Designing a minibinder for nitrogen regulatory protein P-II

The target is nitrogen regulatory protein P-II from Alphaproteobacteria.

Target sequence: MTDTGYRKIEILLDAPLVPRLVDIARQAGITGYTIFPTLGGAGQGGLWSEDLVAGADTKVLFWTVVSLDKAAALQDAVEPLLTAYGMVWVATAADVLRPGRF

Starting binder sequence: SIRPLTKEELIAALEKVLERYENGEDPDLQVTVAISKDGKYGGLMVFGDDFDVDNVPLSAIEDANWDFVDSAEDAREVIEIIREMQ

Structure prediction before any mutation:
């Protein structure tokens, strides 16, 4: 596995938790990120879909690319939420166009 | 469209983004950029309504270099870098 010093971090979470996650990410020094809607999916907690009227089960994908130090800080800060709220964390090696900007 | 953009198409899309920043129309516009390491094709995801640029799924860009653009300065710098890729 090639380690470029950056991680692409993807976190699947319930939409109402996004403000909390964004606040945590900003405290970790993360200023760039993308929030993607999802059409729906399945997990251990069952199915979800964007077609649900209430929107309470809507999940979104928080997506960012950051340095290793920021990735570690984010991981430490979100770890309790992963357990408590069933968020899904995936981190993979990533390359960036402008080194030092992450 | 789900195919990746060519280098030229990506630059053209980023130039539209730059124009929006320079005109002051969308100061909070955020763009995620991907370009293949050989510089031949890429993708752009735009946060914002009413922006007429085809989004390319991030998964369509294999082996990519990533960046975020949130200002005119970012857009200019990224365009220049992409133009110089061979």
């Amino acid at each position: 596995m090639t380690d470029t010093g950056y991680r692409k971090i993807e976190i699947l979470l319930d939409a109402p938790l996004v403000p909390r996650l964004v606040d945590i990410a900003r405290q970790a020094g993360i200023t760039g990120y993308t929030i993607f809607p999802t059409l729906g999916g399945a997990g251990q907690g069952g199915l979800w879909s964007e077609d649900l009227v209430a929107g309470a089960d809507t999940k979104v994908l928080f997506w960012t690319v950051v340095s290793l130090d920021k990735a570690a800080a984010l991981q430490d800060a979100v770890e309790p939420l992963l357990t408590a709220y069933g968020m899904v964390w995936v981190a993979t090696a990533a390359d960036v166009l402008r080194p030092g900007r992450f | 469209s789900i195919r990746p953009l060519t280098k030229e198409e990506l630059i053209a899309a980023l130039e539209k983004v730059l124009e929006r920043y320079e005109n002051g129309e969308d100061p909070d516009l955020q763009v995620t950029v991907a370009i293949s390491k050989d510089g031949k094709y890429g993708g752009l995801m735009v946060f914002g309504d009413d922006f007429d640029v085809d989004n390319v799924p991030l998964s369509a860009i294999e082996d990519a270099n990533w960046d975020f653009v949130d200002s005119a300065e970012d857009a200019r710098e990224v365009i220049e870098i992409i133009r110089e890729m061979q």

Every structure here is computed, and every statement about binding is a prediction drawn from a modelled interface rather than a measurement.

What happens when the binder takes the swaps F47→L/F68→S, on its second and third strands? The mutant is predicted to bind more weakly than the starting design, which remains the parent sequence, the best design so far and the base for further swaps. In the parent, binder F47 lies against target T34 and I35, while binder F68 nestles among target G32, Y33, W63, T64 and F102 and hydrogen-bonds through its backbone to target R98. The mutant cannot be placed reliably, so its contacts are unknown. Serine is probably too small and polar to replace that ring, though neither swap is tested alone.

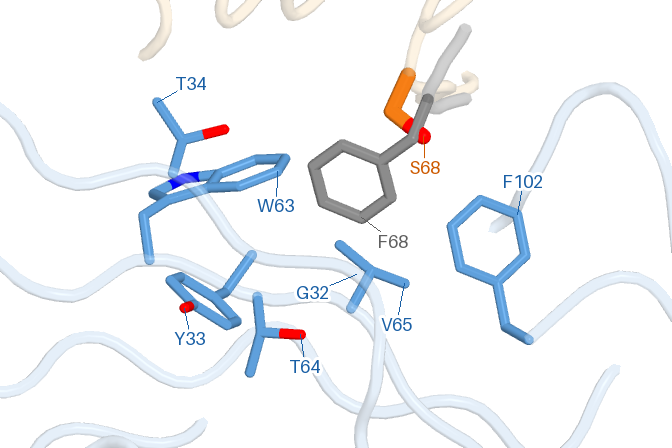
Binder swap F68→S near target Y33, W63 and F102, with the old side chain in gray, the new one in orange and target residues in blue. These views use one predicted model apiece and draw its polar contacts as dashes; a bond that most other predictions lack is treated as absent in the text.

How does the binder fare with K37→E/F47→H/L58→A/F68→H? Weaker binding is predicted, and the parent sequence stands. In the parent's loops, K37 forms a salt bridge with target D95, and L58 rests on target F36 and W63. No dependable model of the new complex emerges, but glutamate would face a like charge, alanine would cover less aromatic surface, and histidine is more polar than either phenylalanine it replaces. Any of these could contribute.

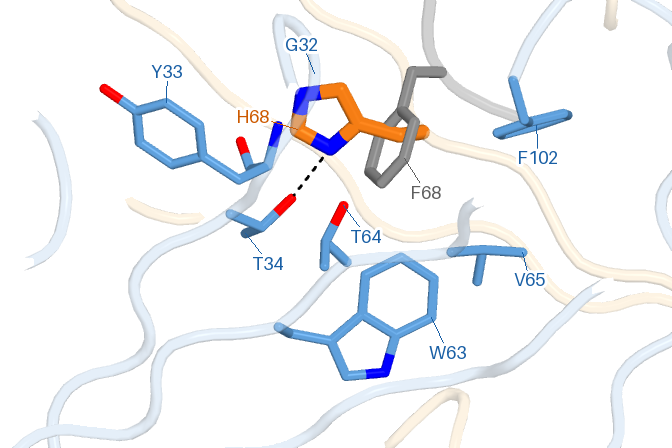
Binder swap F68→H, with target G32, Y33, W63 and F102 among the residues drawn.

What does F47→M do on its own? This mutant is predicted to bind about as tightly as the parent sequence and is not carried forward. The methionine on the binder's second strand touches target Y33, whereas phenylalanine touches T34 and I35. Trading those contacts at no clear cost suggests that the ring at binder position 47 is dispensable.

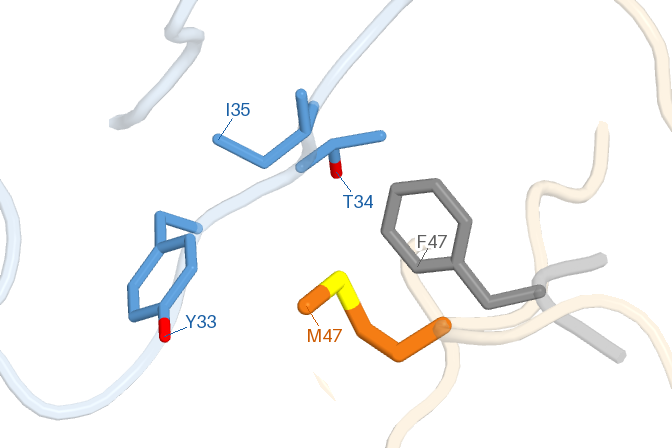
Binder swap F47→M beside target Y33, T34 and I35.

What follows from putting charges on the binder's second and third strands with F47→D/N65→K? Predicted binding is essentially unchanged, so the parent sequence is kept. Binder D47 makes no lasting contact with the target. Binder N65 lies against target V96 and L97, while the lysine replacing it meets L97 and D95, forming a salt bridge with the latter. Binder F68 also loses touch with target T64. The new charge pair may offset the losses, or all these changes may matter little.

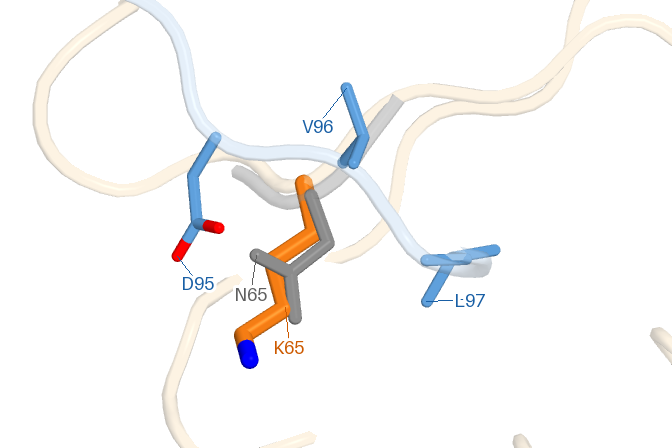
Binder swap N65→K next to target D95, V96 and L97.

Does removing a charge from the binder's third strand with D67→N make a difference? The mutant is predicted to bind more weakly and is set aside. Binder D67 sits against target L97, R98 and F102, and holds R98 through both a salt bridge and a hydrogen bond to its backbone. Where the asparagine would sit is uncertain. Because it is nearly the same size as aspartate but neutral, this lone swap points to the negative charge as the useful feature.

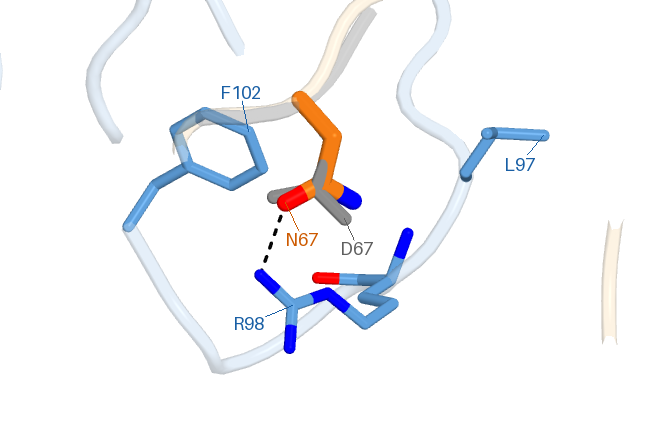
Binder swap D67→N with target L97, R98 and F102.

Which way does K37→R/L58→Y/D67→A/F68→W move the binder? It moves toward weaker predicted binding, leaving the parent sequence in place. With no trustworthy arrangement for the mutant, the explanation rests on the old contacts. Arginine could still pair with target D95, but alanine cannot make the salt bridge to target R98. Tyrosine and tryptophan also add bulk at positions that already touch target W63, and may crowd it.

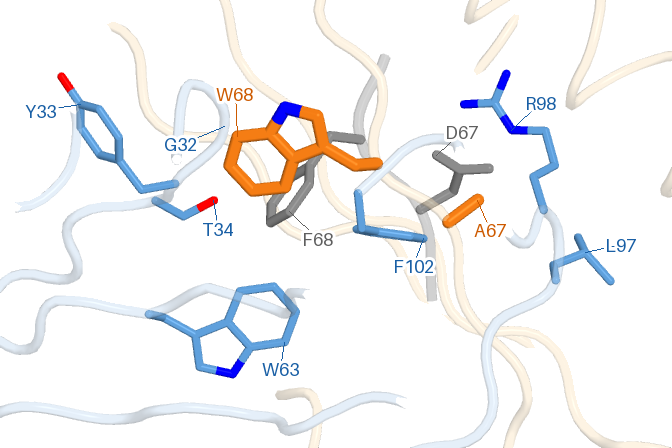
Binder swaps D67→A/F68→W among target Y33, W63, L97, R98 and F102.

What comes of W66→F, a smaller aromatic side chain on the binder's third strand? This mutant is predicted to bind more tightly and becomes the parent sequence. Like the tryptophan, binder F66 leans on target W63 and V65, and its backbone hydrogen-bonds to the backbone of target D95 and L97. The unchanged contacts do not explain the gain, although the smaller ring may fit the same space more comfortably.

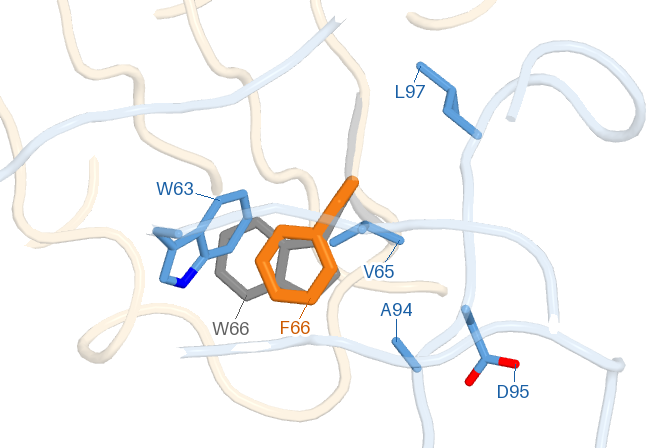
Binder swap W66→F near target W63, V65, D95 and L97.

With F66 in place, how does the binder respond to I35→W/D74→E? It is predicted to bind far more weakly, and both swaps are dropped. In the parent, I35 on the first strand touches target L97, and D74 on the second helix forms salt bridges with target R98 and R101. The mutant's contacts are unresolved. Tryptophan may be too large for the space beside target L97, and glutamate, though still negative, may reach the arginines at a poorer angle.

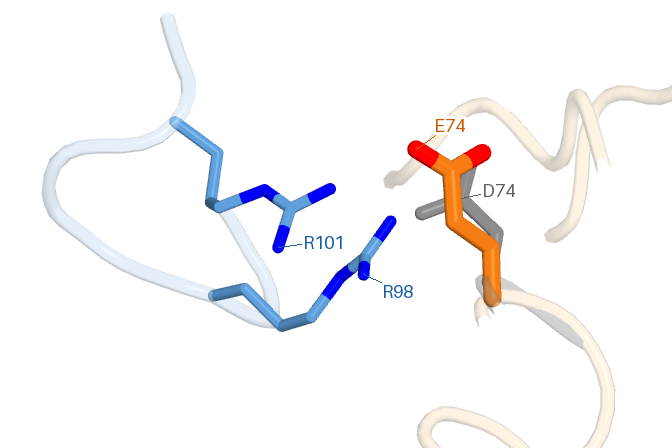
Binder swap D74→E, overlaid on the parent's pose, with target R98 and R101.

What is the effect of F47→Y/F68→W/E77→R/I81→A, spread over two binder strands and the second helix? Much weaker binding is predicted, so the parent sequence stays. There, binder F47 now touches target T34, F36 and P37, binder E77 pairs with target R98 and R101, and binder I81 lies over target L97 and R98. The mutant finds no convincing placement. Plausibly, the new arginine repels the target's arginines, alanine leaves target L97 less covered, and tryptophan fits poorly where binder F68 sits.

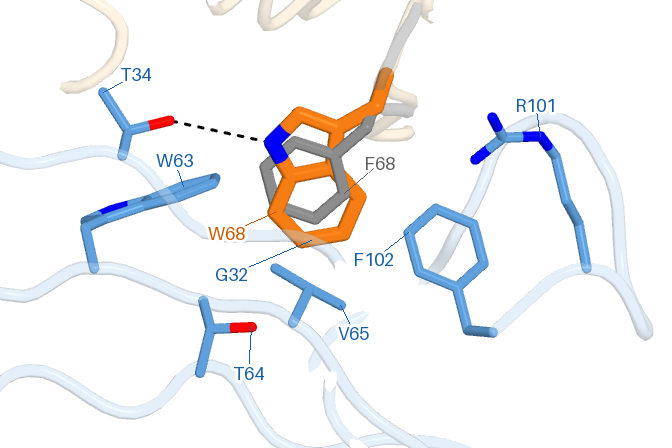
Binder swap F68→W, shown with target residues including G32, W63, R101 and F102.

How do the neighbouring swaps D67→W/F68→Q on the binder's third strand turn out? The mutant is predicted to bind far more weakly and goes no further. Its interface cannot be modelled with confidence. Tryptophan lacks the charge that pairs with target R98, and glutamine offers a polar amide where a ring meets target Y33, W63 and F102, so the strand probably loses adjacent anchors together.

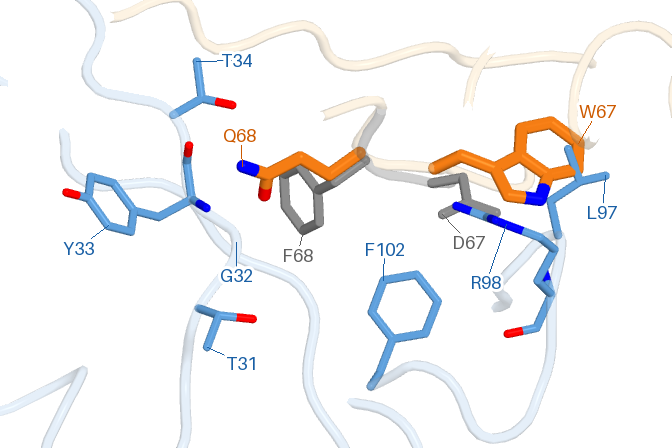
Binder swaps D67→W/F68→Q, superimposed on the parent's pose, near target Y33, L97, R98 and F102.

Where does F47→W/F66→E/F68→Y/E77→D leave the binder? Predicted binding is much weaker, and the parent sequence is retained. The new contacts are uncertain, but glutamate would put a charge against nonpolar target W63 and V65. Tyrosine adds a hydroxyl to the closely surrounded ring at binder position 68, aspartate shortens the reach toward target R98 and R101, and tryptophan adds bulk near target F36. Their effects cannot be separated.

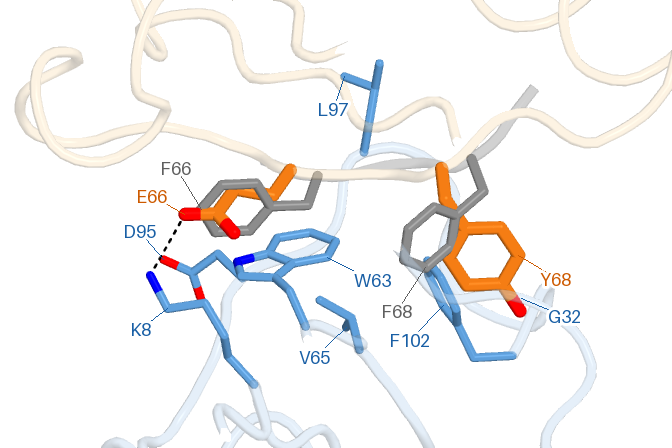
Binder swaps F66→E/F68→Y with target W63, V65, D95, L97 and F102.

What does M45→W/N65→L bring to the binder's second and third strands? Tighter binding is predicted, and this mutant takes over as the parent sequence. Binder W45 rests on target F36, as the methionine does, but offers it a broad aromatic face. Binder L65 keeps the asparagine's contacts with target V96 and L97 and also reaches D95. Better nonpolar packing is a reasonable explanation, though either swap could supply most of the gain.

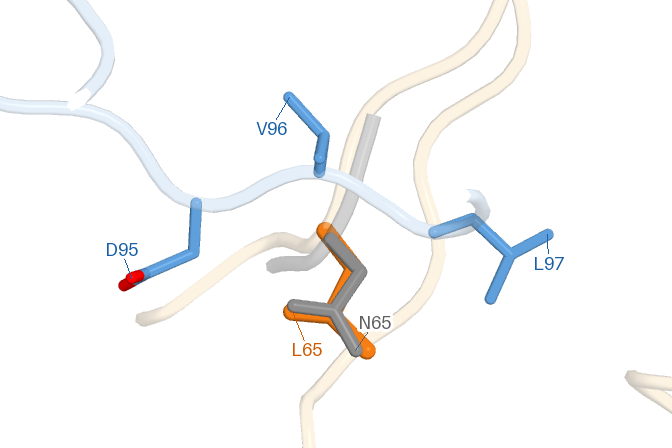
Binder swap N65→L alongside target D95, V96 and L97.

How does Q30→R/F47→D/D70→Q/S71→T compare with this parent? It is predicted to bind more tightly, and all four swaps pass into the parent sequence. On the binder's first strand, Q30 only grazes target Y33, T34 and I35, whereas R30 settles against Y33. In the loop after the third strand, binder Q70 touches and hydrogen-bonds to target T31, where D70 has no steady partner. Binder F68 also gains contact with target V65. Binder F47 has already lost its hold on the target, and D47 merely brushes target I35, while neither serine nor threonine at binder position 71 makes lasting contact. The contacts suggest R30 and Q70 as contributors, but neither is tested alone.

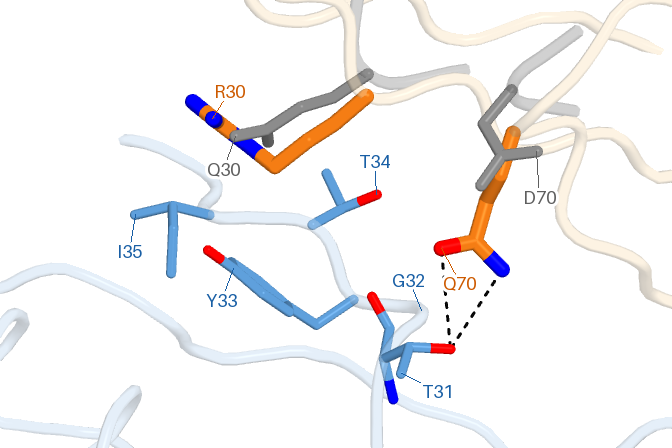
Binder swaps Q30→R/D70→Q along the target stretch from T31 to I35.

What results when the binder's strands receive W45→T/F68→N? The mutant is predicted to bind far more weakly and is discarded. In the parent, binder W45 covers target T34 and F36, and binder F68 is surrounded by target G32, Y33, W63, T64, V65 and F102. No reliable picture of the mutant complex is available, but small polar side chains would probably leave both patches poorly filled.

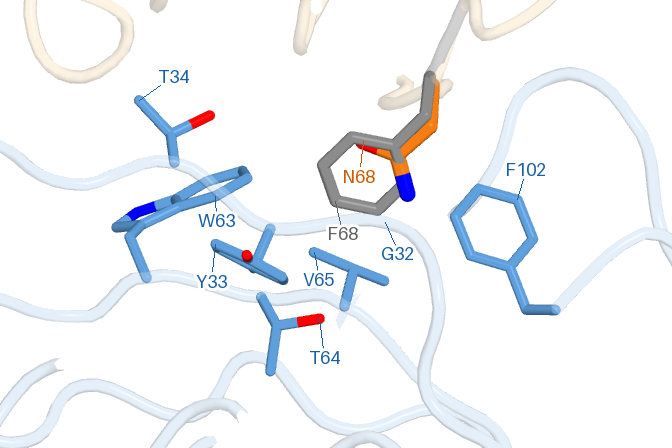
Binder swap F68→N amid target Y33, W63, V65 and F102.

What if nonpolar binder residues are exchanged for other nonpolar ones, as in W45→M/F66→M/F68→I/I82→M? The prediction is for much weaker binding, and the parent sequence holds. These swaps remove the rings facing target F36, W63 and V65 and alter I82, which touches target L97 from the binder's second helix. How the mutant would dock is unclear. Methionine at binder position 45 is tolerated in earlier designs, so suspicion falls more on the other swaps, and shape seems to matter as well as hydrophobicity.

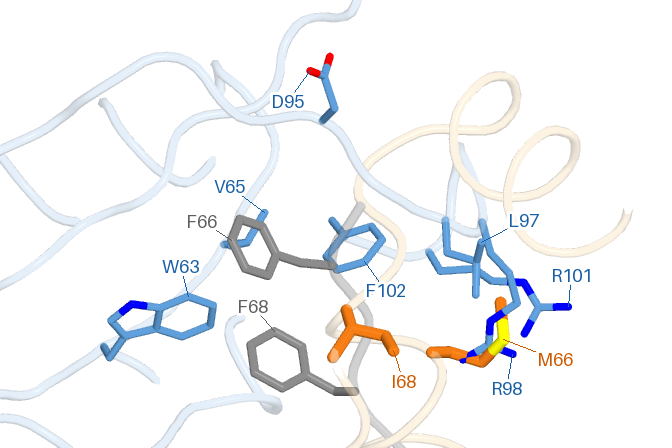
Binder swaps F66→M/F68→I, laid over the parent's pose, with target W63, V65, L97 and F102.

How does K7→R/T32→V, on the binder's first helix and first strand, play out? This mutant is predicted to bind more tightly and becomes the parent sequence. Binder position 7 has no steady contact with the target before or after. Binder T32 hydrogen-bonds to target T34 and touches W63, while the similarly shaped valine gives up that bond and lies against both. Binder I82 loses its contact with target L97. A methyl group may suit the surface beside target W63 better than a hydroxyl, making V32 the likelier contributor, though the swaps are only tested together.

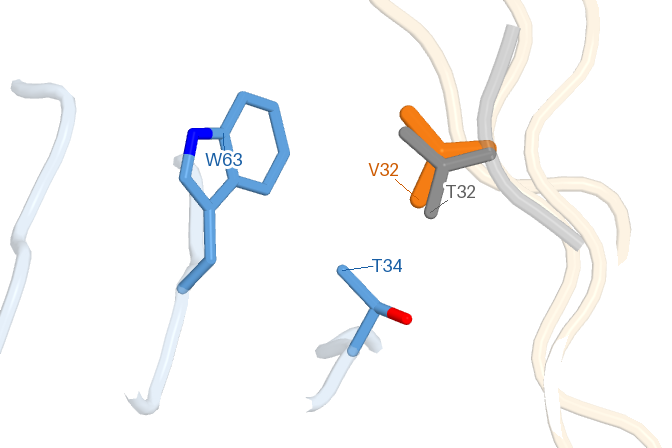
Binder swap T32→V beside target T34 and W63.

The best design overall carries K7→R/Q30→R/T32→V/M45→W/F47→D/N65→L/W66→F/D70→Q/S71→T. It is predicted to bind far more tightly than the starting binder, and its interface is modelled with confidence.

Final binder sequence: SIRPLTREELIAALEKVLERYENGEDPDLRVVVAISKDGKYGGLWVDGDDFDVDNVPLSAIEDALFDFVQTAEDAREVIEIIREMQ

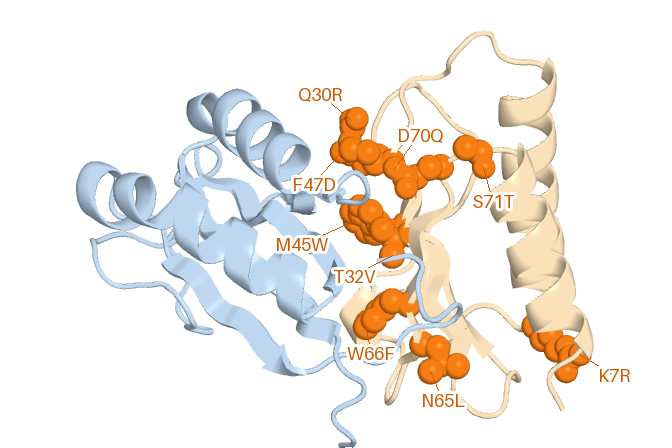
The whole final complex, with the target in pale blue, the binder in pale orange and side chains that differ from the start as orange spheres.

Against this target, the predictions favor an interface built around the binder's third strand. They favor leucine at 65 beside target V96 and L97, phenylalanine at 66 on target W63 and V65 with its backbone paired to target D95 and L97, aspartate at 67 for target R98, and phenylalanine at 68 among the target's aromatic rings. Single swaps support the choices at 66 and 67. Every mutant that replaces binder F68 is predicted to bind more weakly, although each carries other swaps too.

Around that strand, the favored binder has nonpolar V32, W45 and L58 over target T34, F36 and W63, with V78 and I81 against target L97 and R98. Acidic binder D74 and E77 face target R98 and R101, basic binder K37 faces target D95, and the long polar side chains of binder R30 and Q70 reach target Y33 and T31. Binder position 47 accepts quite different side chains. The predictions argue against neutralizing binder D67 and, less directly, against reversing the paired charges, adding bulk at binder position 35, or replacing the phenylalanines at 66 and 68 with polar, aliphatic or larger side chains.